A phenylalanine, set just after a pair of prolines in a loop, was the most distinctive residue of this site. It belonged to the target, a bacterial ChsH2 C-terminal OB-fold domain-containing protein, which also offered leucines and a scattering of arginines. The binder was a 122-residue nanobody. All the structures and binding effects described here were predicted by computer, and none was measured.

Target sequence: MSAEFVSDLPSEVAPETSCPPIRSGIFTHSVSGENDEPSLLGGYCCACDSYHFPRSRYCRRCLGAVEEARIGGSGRIYSFTAVRTKPPFGLPQPYGVGFVDLTHSGLRVLGLIDPGSIDDCVIGDPVVLAVKPLGHDGTGQACLRPYFTLMKNDTKPAGSRA

Starting nanobody: QVQLVESGGGLVQAGGSLRLSCAASGSISSFNAVGWYRQAPGKQRELVAVIFGGVRPGYADSVEGRSTISSDNAKNTVYLQLSSLKPEDTAVYYCNAERWPSPDDYFEVDYWGQGTQVTVSS

Computed backbone of the complex, before any changes:
């Protein structure tokens, strides 16, 4: 348990839905209860039928228009590491970073891995994006960050678990 | 913070050539894309050329065949060679660099230079 209590981040300084995102245009963040499946946001080029992350102003293949698109939030771990040096922005020590192969877009993206599960990660594990308050921005203000969490096999209805 | 400084603009006769330079105060190899854009009076800024990953060029249709973009990573400089210049190429030319954000802060790195004027006379 590397959990640290982050003394500067009590259980809630502001409600989850009121924290600003660390950066706009990188991930979706839902209002309560309506749009529950977080996704990274990237670009899509219709001419090349291809996704990109992050979104560039122009397609890398054809220089055509690139529209903002959901690129997915579910995937599998391709690689990961625990970063054990002092983290920036109030992130846990250690914190996880890894490449994830997203199912929807087929992209391999670099992202944060849930610090609470980094010791349990195995390459190939299924993960899903979460968007929650985590750490602070450069001014010290609490903010939403996207990170990948391990999917567990125990989310079943009780009857199917039997 | 990276600064981008353009140079090499000026007045040139139609049919002539210019070489524009974009010098970066930091490592140019850290950017995913470095590009040249231009803006003529009364028009929107438009892409001219881009180099992805320091190696793969792309060109707008209006300059394809008469321009070359290249990088010199040791000098942290990207060049745009323009030839067969036309009065329609008259514009302020801007350098732009993009670097993908790190996953810990997703800080976007989208830097612009101040621009260099290119004027093509008939």
């Amino acid at each position: 348990m590397s959990a640290e209590f982050v003394s500067d981040l009590p259980s809630e300084v502001a409600p989850e839905t009121s924290c600003p995102p660390i950066r706009s245009g990188i991930f979706t963040h839902s209002v309560s209860g309506e749009n529950d499946e977080p996704s990274l946001l990237g670009g899509y080029c219709c001419a090349c039928d291809s996704y990109h992350f992050p979104r560039s102003r122009y397609c890398r293949r054809c220089l055509g228009a690139v529209e903002e698109a959901r690129i997915g939030g579910s995937g599998r771990i391709y690689s990961f590491t625990a970063v054990r040096t002092k983290p920036p922005f109030g992130l846990p020590q250690p914190y996880g970073v890894g490449f994830v192969d997203l199912t929807h877009s087929g992209l391999r993206v670099l992202g944060l891995i849930d610090p609470g599960s980094i010791d349990d990660c195995v390459i190939g594990d299924p993960v899903v994006l979460a968007v929650k308050p985590l750490g602070h921005d450069g001014t010290g203000q609490a903010c939403l960050r996207p990170y990948f969490t391990l999917m567990k096999n125990d989310t079943k209805p009780a009857g199917s678990r039997a | 913070q990276v600064q981008l400084v353009e140079s090499g603009g000026g007045l040139v006769q139609a049919g002539g050539s210019l070489r524009l330079s974009c010098a970066a105060s930091g490592s140019i190899s850290s950017f995913n894309a470095v590009g040249w854009y231009r803006q003529a009076p009364g028009k929107q800024r438009e892409l001219v050329a881009v180099i992805f990953g320091g190696v793969r060029p792309g060109y707008a249709d209006s300059v394809e065949g008469r321009s070359t973009i290249s990088s010199d990573n040791a000098k942290n400089t990207v060049y745009l060679q323009l030839s067969s210049l036309k009065p329609e190429d008259t514009a302020v030319y801007y350098c732009n660099a993009e670097r993908w954000p790190s996953p810990d802060d997703y800080f976007e790195v989208d830097y612009w230079g101040q621009g260099t004027q290119v004027t093509v006379s008939s």

Residues were numbered sequentially along each chain, with no antibody scheme. At the start, the binder's framework and CDR2 rested against target residues Y58, R60 and L63. Its CDR3 reached across the target's R23, I26, P54 and F89 to strand residues including L110 and R145. Each mutant was built on the best design so far, the incumbent, and compared with it.

The binder with F107Y was predicted to outbind the starting design and became the incumbent. In CDR3, F107 had packed against the target's R23, whereas the tyrosine only grazed I22 and R23. New packing appeared elsewhere, between binder Y37, E98 and P101 and target R57, S56 and F53, respectively. The benefit may have been indirect, since the tyrosine's own contacts did not explain it.

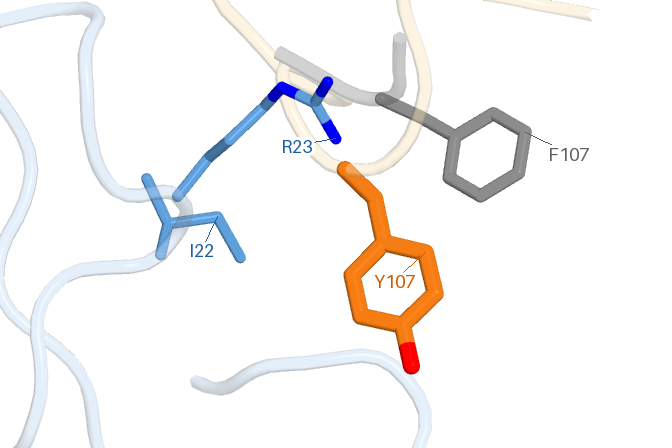
F107Y beside target I22 and R23, with the old side chain gray, the new one orange and the target's residues blue. Each close-up shows one of several predicted models, with close polar atoms joined by dashes; the text counts only contacts that most of the models share.

Predicted binding after D104P improved greatly, and the mutation was kept. This CDR3 aspartate had packed on the target's P88 while its backbone hydrogen-bonded to R145. Proline preserved that bond and settled against target F89, L91 and L112, and elsewhere binder Y37 gained a hydrogen bond to target R57. A compact nonpolar ring probably suited this greasy patch better than a carboxylate, and it may also have stiffened the loop.

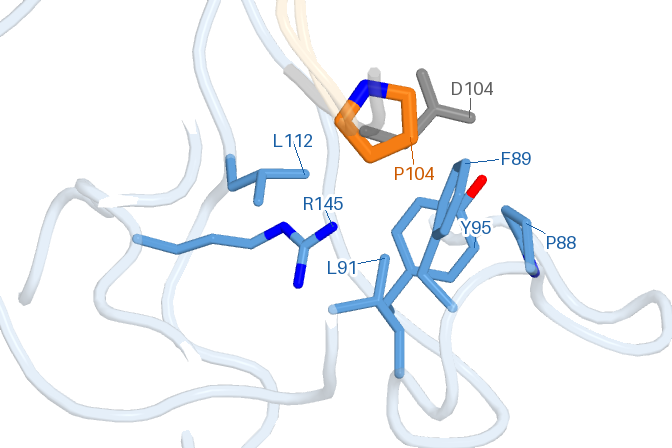
D104P among target P88, F89, L91, Y95, L112 and R145.

The computed call for G35W with E108Y was that binding went up, so both were carried forward. In CDR1, glycine had made no steady contact, while tryptophan packed on the target's Y58 and L63, as binder V50 and F52 gave up contact with Y58. In CDR3, position 108 traded a salt bridge with target R23 for a hydrogen bond to R57. Added nonpolar surface and a new polar partner were both plausible causes, and neither could take sole credit.

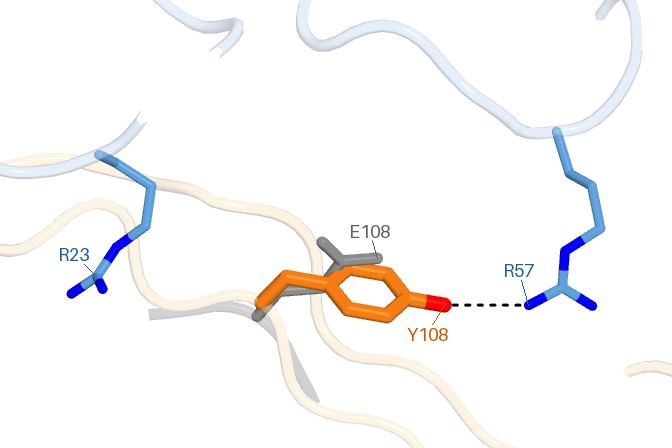
E108Y with target R23 and R57.

Introduced together into CDR3, W100R and D105F gave a predicted affinity that was compromised. W100 had lain against the target's P54 and R60, but arginine found no steady partner, perhaps because it brought positive charge to an arginine-rich surface. F105 packed on target F89 just as the aspartate had, and binder P101 lost contact with target I26. The missing tryptophan packing was a likely cause, though the pairing left this unproven.

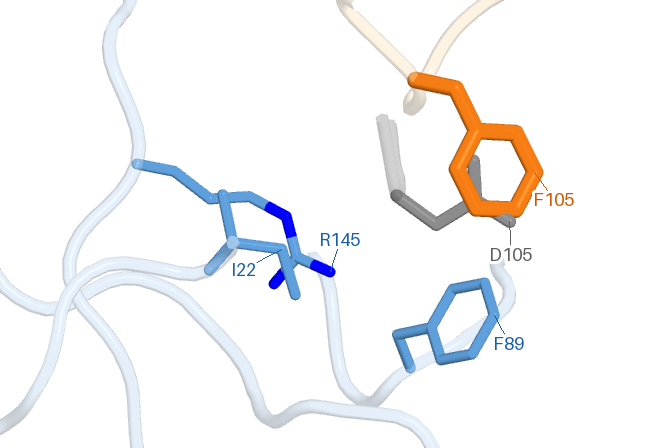
D105F near target I22, F89 and R145.

The model's read on Y59R was probably no real difference in affinity, and the incumbent stayed. Tyrosine and arginine alike merely brushed the target's L63, so this CDR2 position seemed to have little to lose or gain.

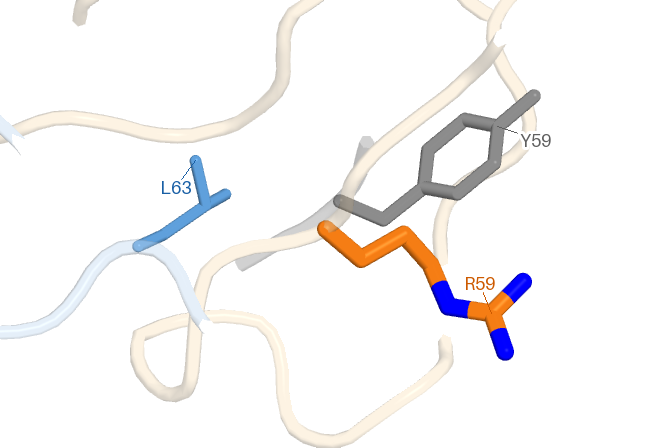
Y59R beside target L63.

By the model's reckoning, the Y59V variant was about as good a binder as the incumbent, which it did not replace. Valine also just skimmed target L63, and binder F52 lost its packing there without evident cost. Aromatic, charged and small branched side chains had now fared alike, as would be expected at the rim of an interface.

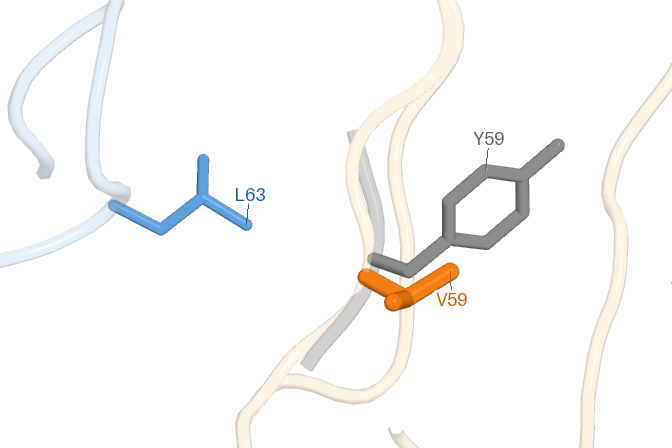
Y59V beside target L63.

The binder with F52Y and P104E was predicted to underperform the incumbent by a wide margin. In CDR2, Y52 kept the phenylalanine's packing on target R60 but lost L63. E104 retained the backbone bond to target R145 and added a hydrogen bond to Y95, yet it left L112, and binder P101 came away from target I26. Putting a charge back into the nonpolar patch was a reasonable suspect, although this mutant alone could not separate the two mutations.

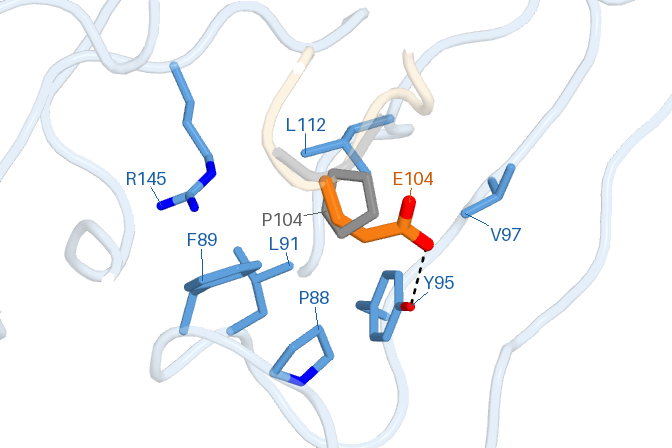
P104E among target P88, F89, L91, Y95, V97, L112 and R145.

Modelled binding after P103L remained comparable, and proline was retained. Leucine covered the same target strand residues, L110, G111 and L112, and also reached V97. Meanwhile the binder's neighbouring P104 lost its packing on target L91 and L112. The larger side chain seemed to gain ground at its neighbour's expense.

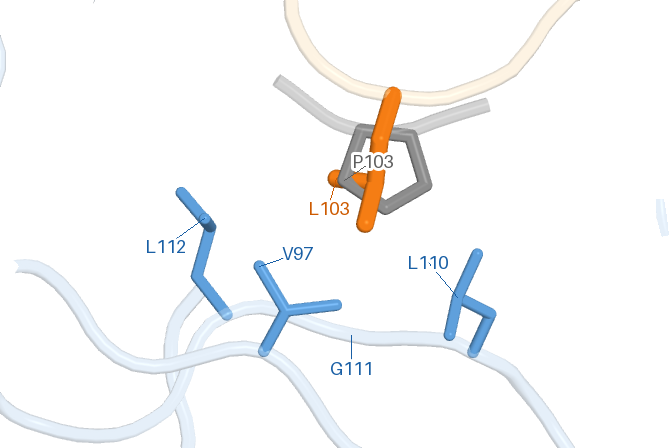
P103L against target V97, L110, G111 and L112.

For P103G with D105F, the prediction was that binding went sharply down. Glycine made only glancing contact with target L110, where proline had packed along the strand. F105 spread over target P88, F89, L91 and Y95, while binder P104 shifted off F89 and L91 and binder P101 lost target I26. A more flexible loop and a phenylalanine competing for P104's place could each have contributed.

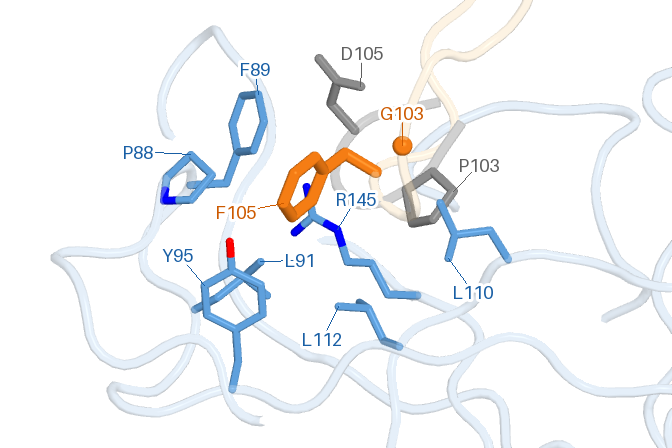
P103G and D105F with target P88, F89, L91, Y95, L110, L112 and R145.

Introduced alone, P101A gave a predicted affinity that was severely compromised. This CDR3 proline had packed on the target's I26 and P54, and alanine made no steady contact. No other contact was gained or lost, which made the lesson unusually clean: the ring apparently mattered for its nonpolar fit, its restraint on the backbone, or both.

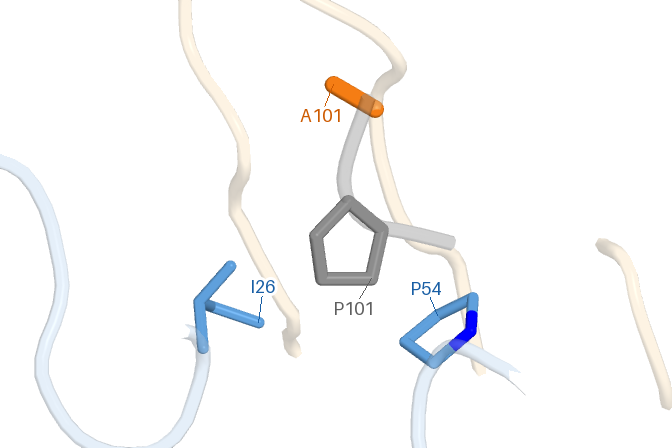
P101A near target I26 and P54.

The computed read on W100S with P103S was a probable loss in affinity. S100 abandoned the tryptophan's contacts with target P54 and R60, and S103 swapped packing on the strand for a hydrogen bond to target Y95. The pose shifted, with binder P101 leaving target I26 and binder P104 losing both L112 and its backbone bond to R145, which now formed a salt bridge with binder D105. The new polar contacts apparently could not repay the lost packing.

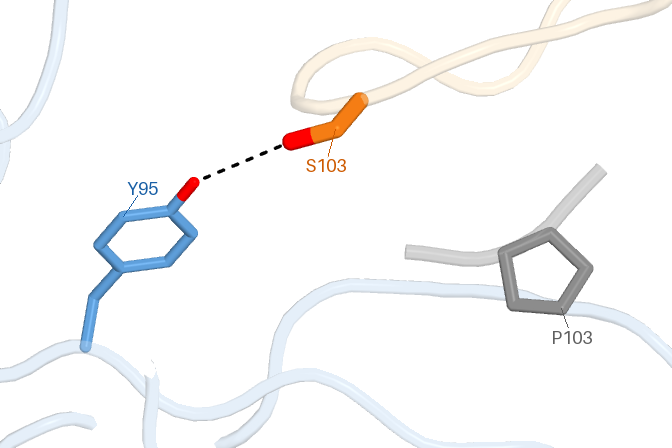
P103S with target Y95, the old binder laid onto the new pose.

By the model's reckoning, the P104F variant was a far weaker binder than the incumbent. Phenylalanine kept all of proline's partners on the target, including the backbone bond to R145, and added P88 and Y95. Along the loop, however, binder W100 lost target R60 and binder P101 lost target I26. Being nonpolar was evidently insufficient, and a bulky side chain without proline's constraint may have distorted CDR3.

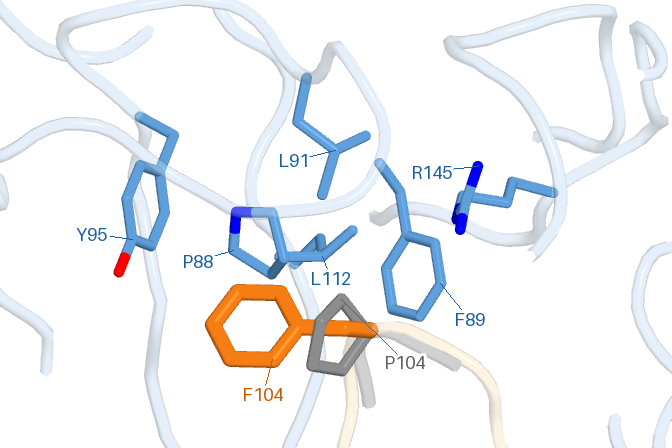
P104F among target P88, F89, L91, Y95, L112 and R145.

The binder with F52Y alone was predicted to match the incumbent and was not adopted. Phenylalanine's packing on target R60 and L63 gave way to light contact with C59, R60 and L63, while binder N96 gained a hydrogen bond to target R57. This tolerance for tyrosine pointed to P104E as the main cause of the earlier double mutant's large loss.

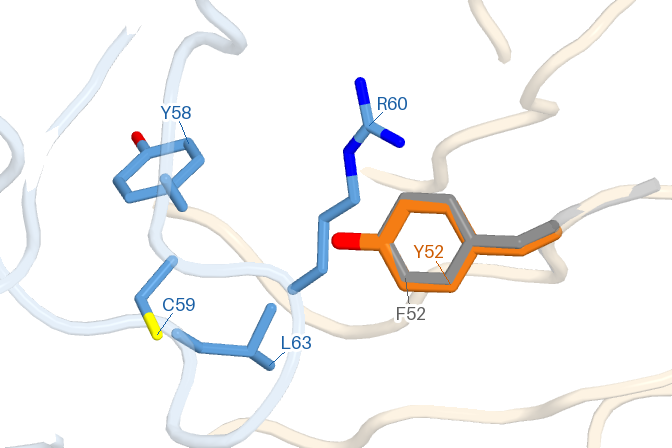
F52Y near target Y58, C59, R60 and L63.

Predicted binding after Y108D deteriorated. Tyrosine's hydrogen bond to target R57 was replaced by a salt bridge with R23, like the one the original glutamate had made, and binder P104 lost target L112. The position seemed better served by reaching R57 than by pairing an acid with R23. An exposed salt bridge often yields little, because both charges are already well solvated by water.

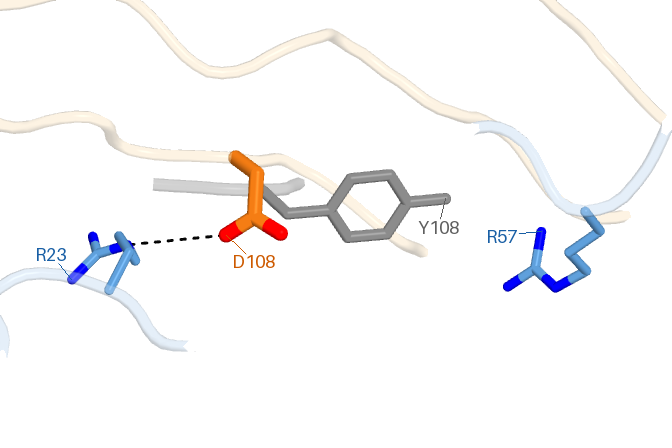
Y108D with target R23 and R57.

The modelled call for P101R was that binding fell steeply. Arginine kept neither of proline's contacts, target I26 and P54, and made no steady ones of its own. Binder W100 and Y106 also lost packing on target R60 and R23, respectively, despite a new salt bridge from binder E98 to R60. Since small alanine and long arginine had both fared badly, the loss of proline itself was the simplest explanation.

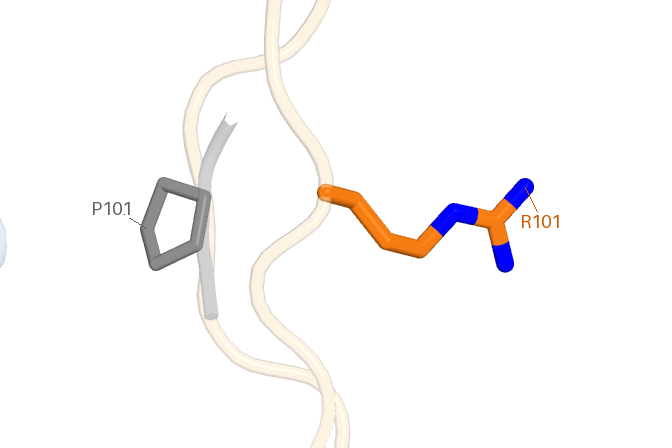
P101R, the old binder laid onto the new pose, with no target residue close enough to be drawn.

With P104V introduced, the binder's computed affinity was heavily compromised. Valine held on to target F89, L91 and the backbone bond to R145, and added P88 and Y95, but it left L112. Once again binder P101 parted from target I26, as it had with glutamate and phenylalanine at 104. Valine is nonpolar and close to proline in size, so the result suggested that proline's advantage lay in shaping the loop.

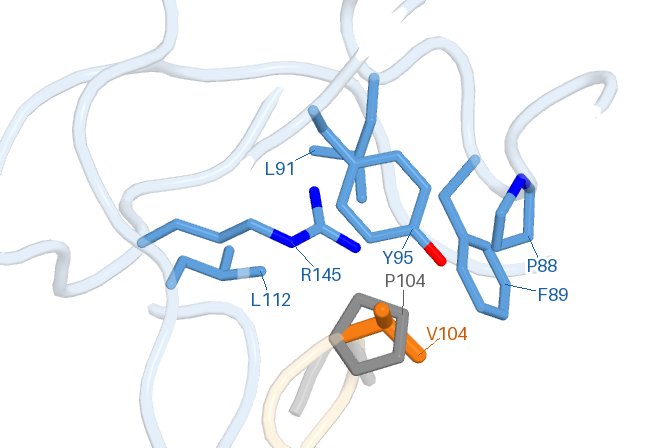
P104V among target P88, F89, L91, Y95, L112 and R145.

The prediction for Y107I was probably no real change in affinity, and tyrosine stayed. In the incumbent, Y107 had come to hydrogen-bond with the backbone of target G138, whereas isoleucine only brushed R23. That bond therefore appeared dispensable.

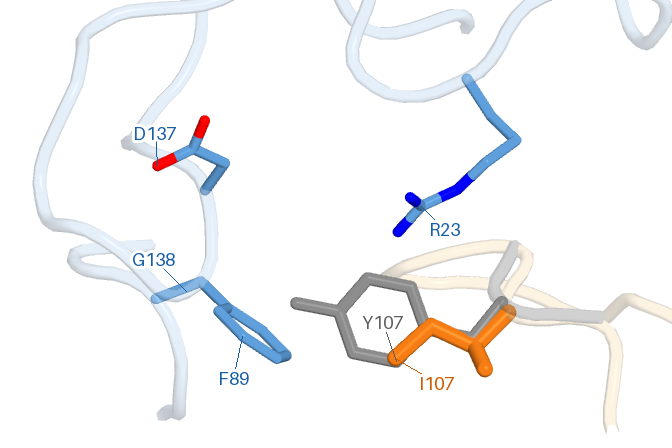
Y107I near target R23, F89, D137 and G138.

By the model's reckoning, the variant with F52R and Y107G bound far more weakly than the incumbent. R52 packed on target R60 and hydrogen-bonded to its backbone, while binder R56 lost its own bond to that backbone. Binder positions 35, 50 and 52 all ceased to pack on target L63, and G107 gave up the bond to target G138. Since isoleucine had shed that bond harmlessly, the disruption around L63 or glycine's flexibility was the likelier cause, but the two could not be separated.

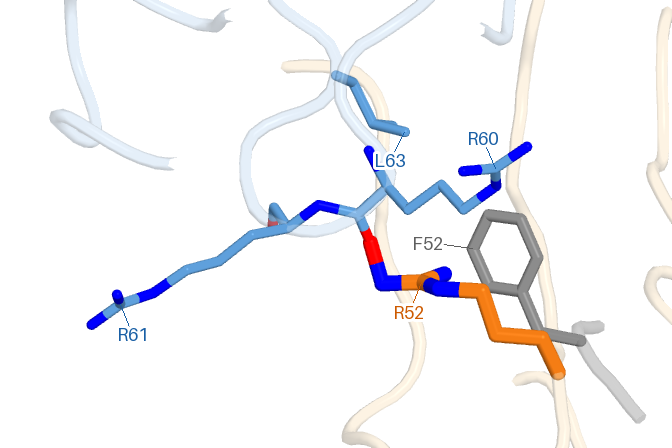
F52R near target R60, R61 and L63.

The best design overall carried G35W, D104P, F107Y and E108Y. It was predicted to bind far better than the starting nanobody, and its modelled interface was a confident one.

Final nanobody: QVQLVESGGGLVQAGGSLRLSCAASGSISSFNAVWWYRQAPGKQRELVAVIFGGVRPGYADSVEGRSTISSDNAKNTVYLQLSSLKPEDTAVYYCNAERWPSPPDYYYVDYWGQGTQVTVSS

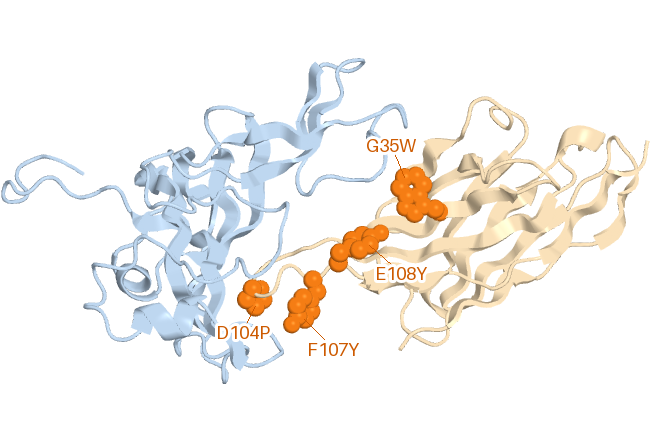
The whole final complex, with the target pale blue, the binder pale orange and the side chains that differ from the start as orange spheres.

Above all, the predictions favored a proline-shaped CDR3. Binder P101 lay on target I26 and P54, and binder P104 on target F89, L91 and L112, with its backbone bonded to R145. Every replacement tried for either proline brought a large predicted loss, even when the new side chain touched more of the target. Position 103 accepted proline or leucine against the target's L110 to L112 strand. Binder W100 on target P54 and R60 also looked worth keeping, although it was only ever changed alongside another residue. Binder Y106, packed on target R23, I26 and P146, was never varied.

On the other side of the interface, the favored design covered target Y58 and L63 with nonpolar and aromatic side chains, including W35, and tolerated phenylalanine or tyrosine at binder position 52. Tyrosine at 108, bonded to target R57, was preferred to an acid facing R23. Position 59 was permissive, and 107 took tyrosine or isoleucine. The predictions argued against charge or bulk at 104 and against any substitute tried at 101. More tentatively, they disfavored glycine at 103 or 107 and arginine at 52 or 100, where the target presented arginines of its own.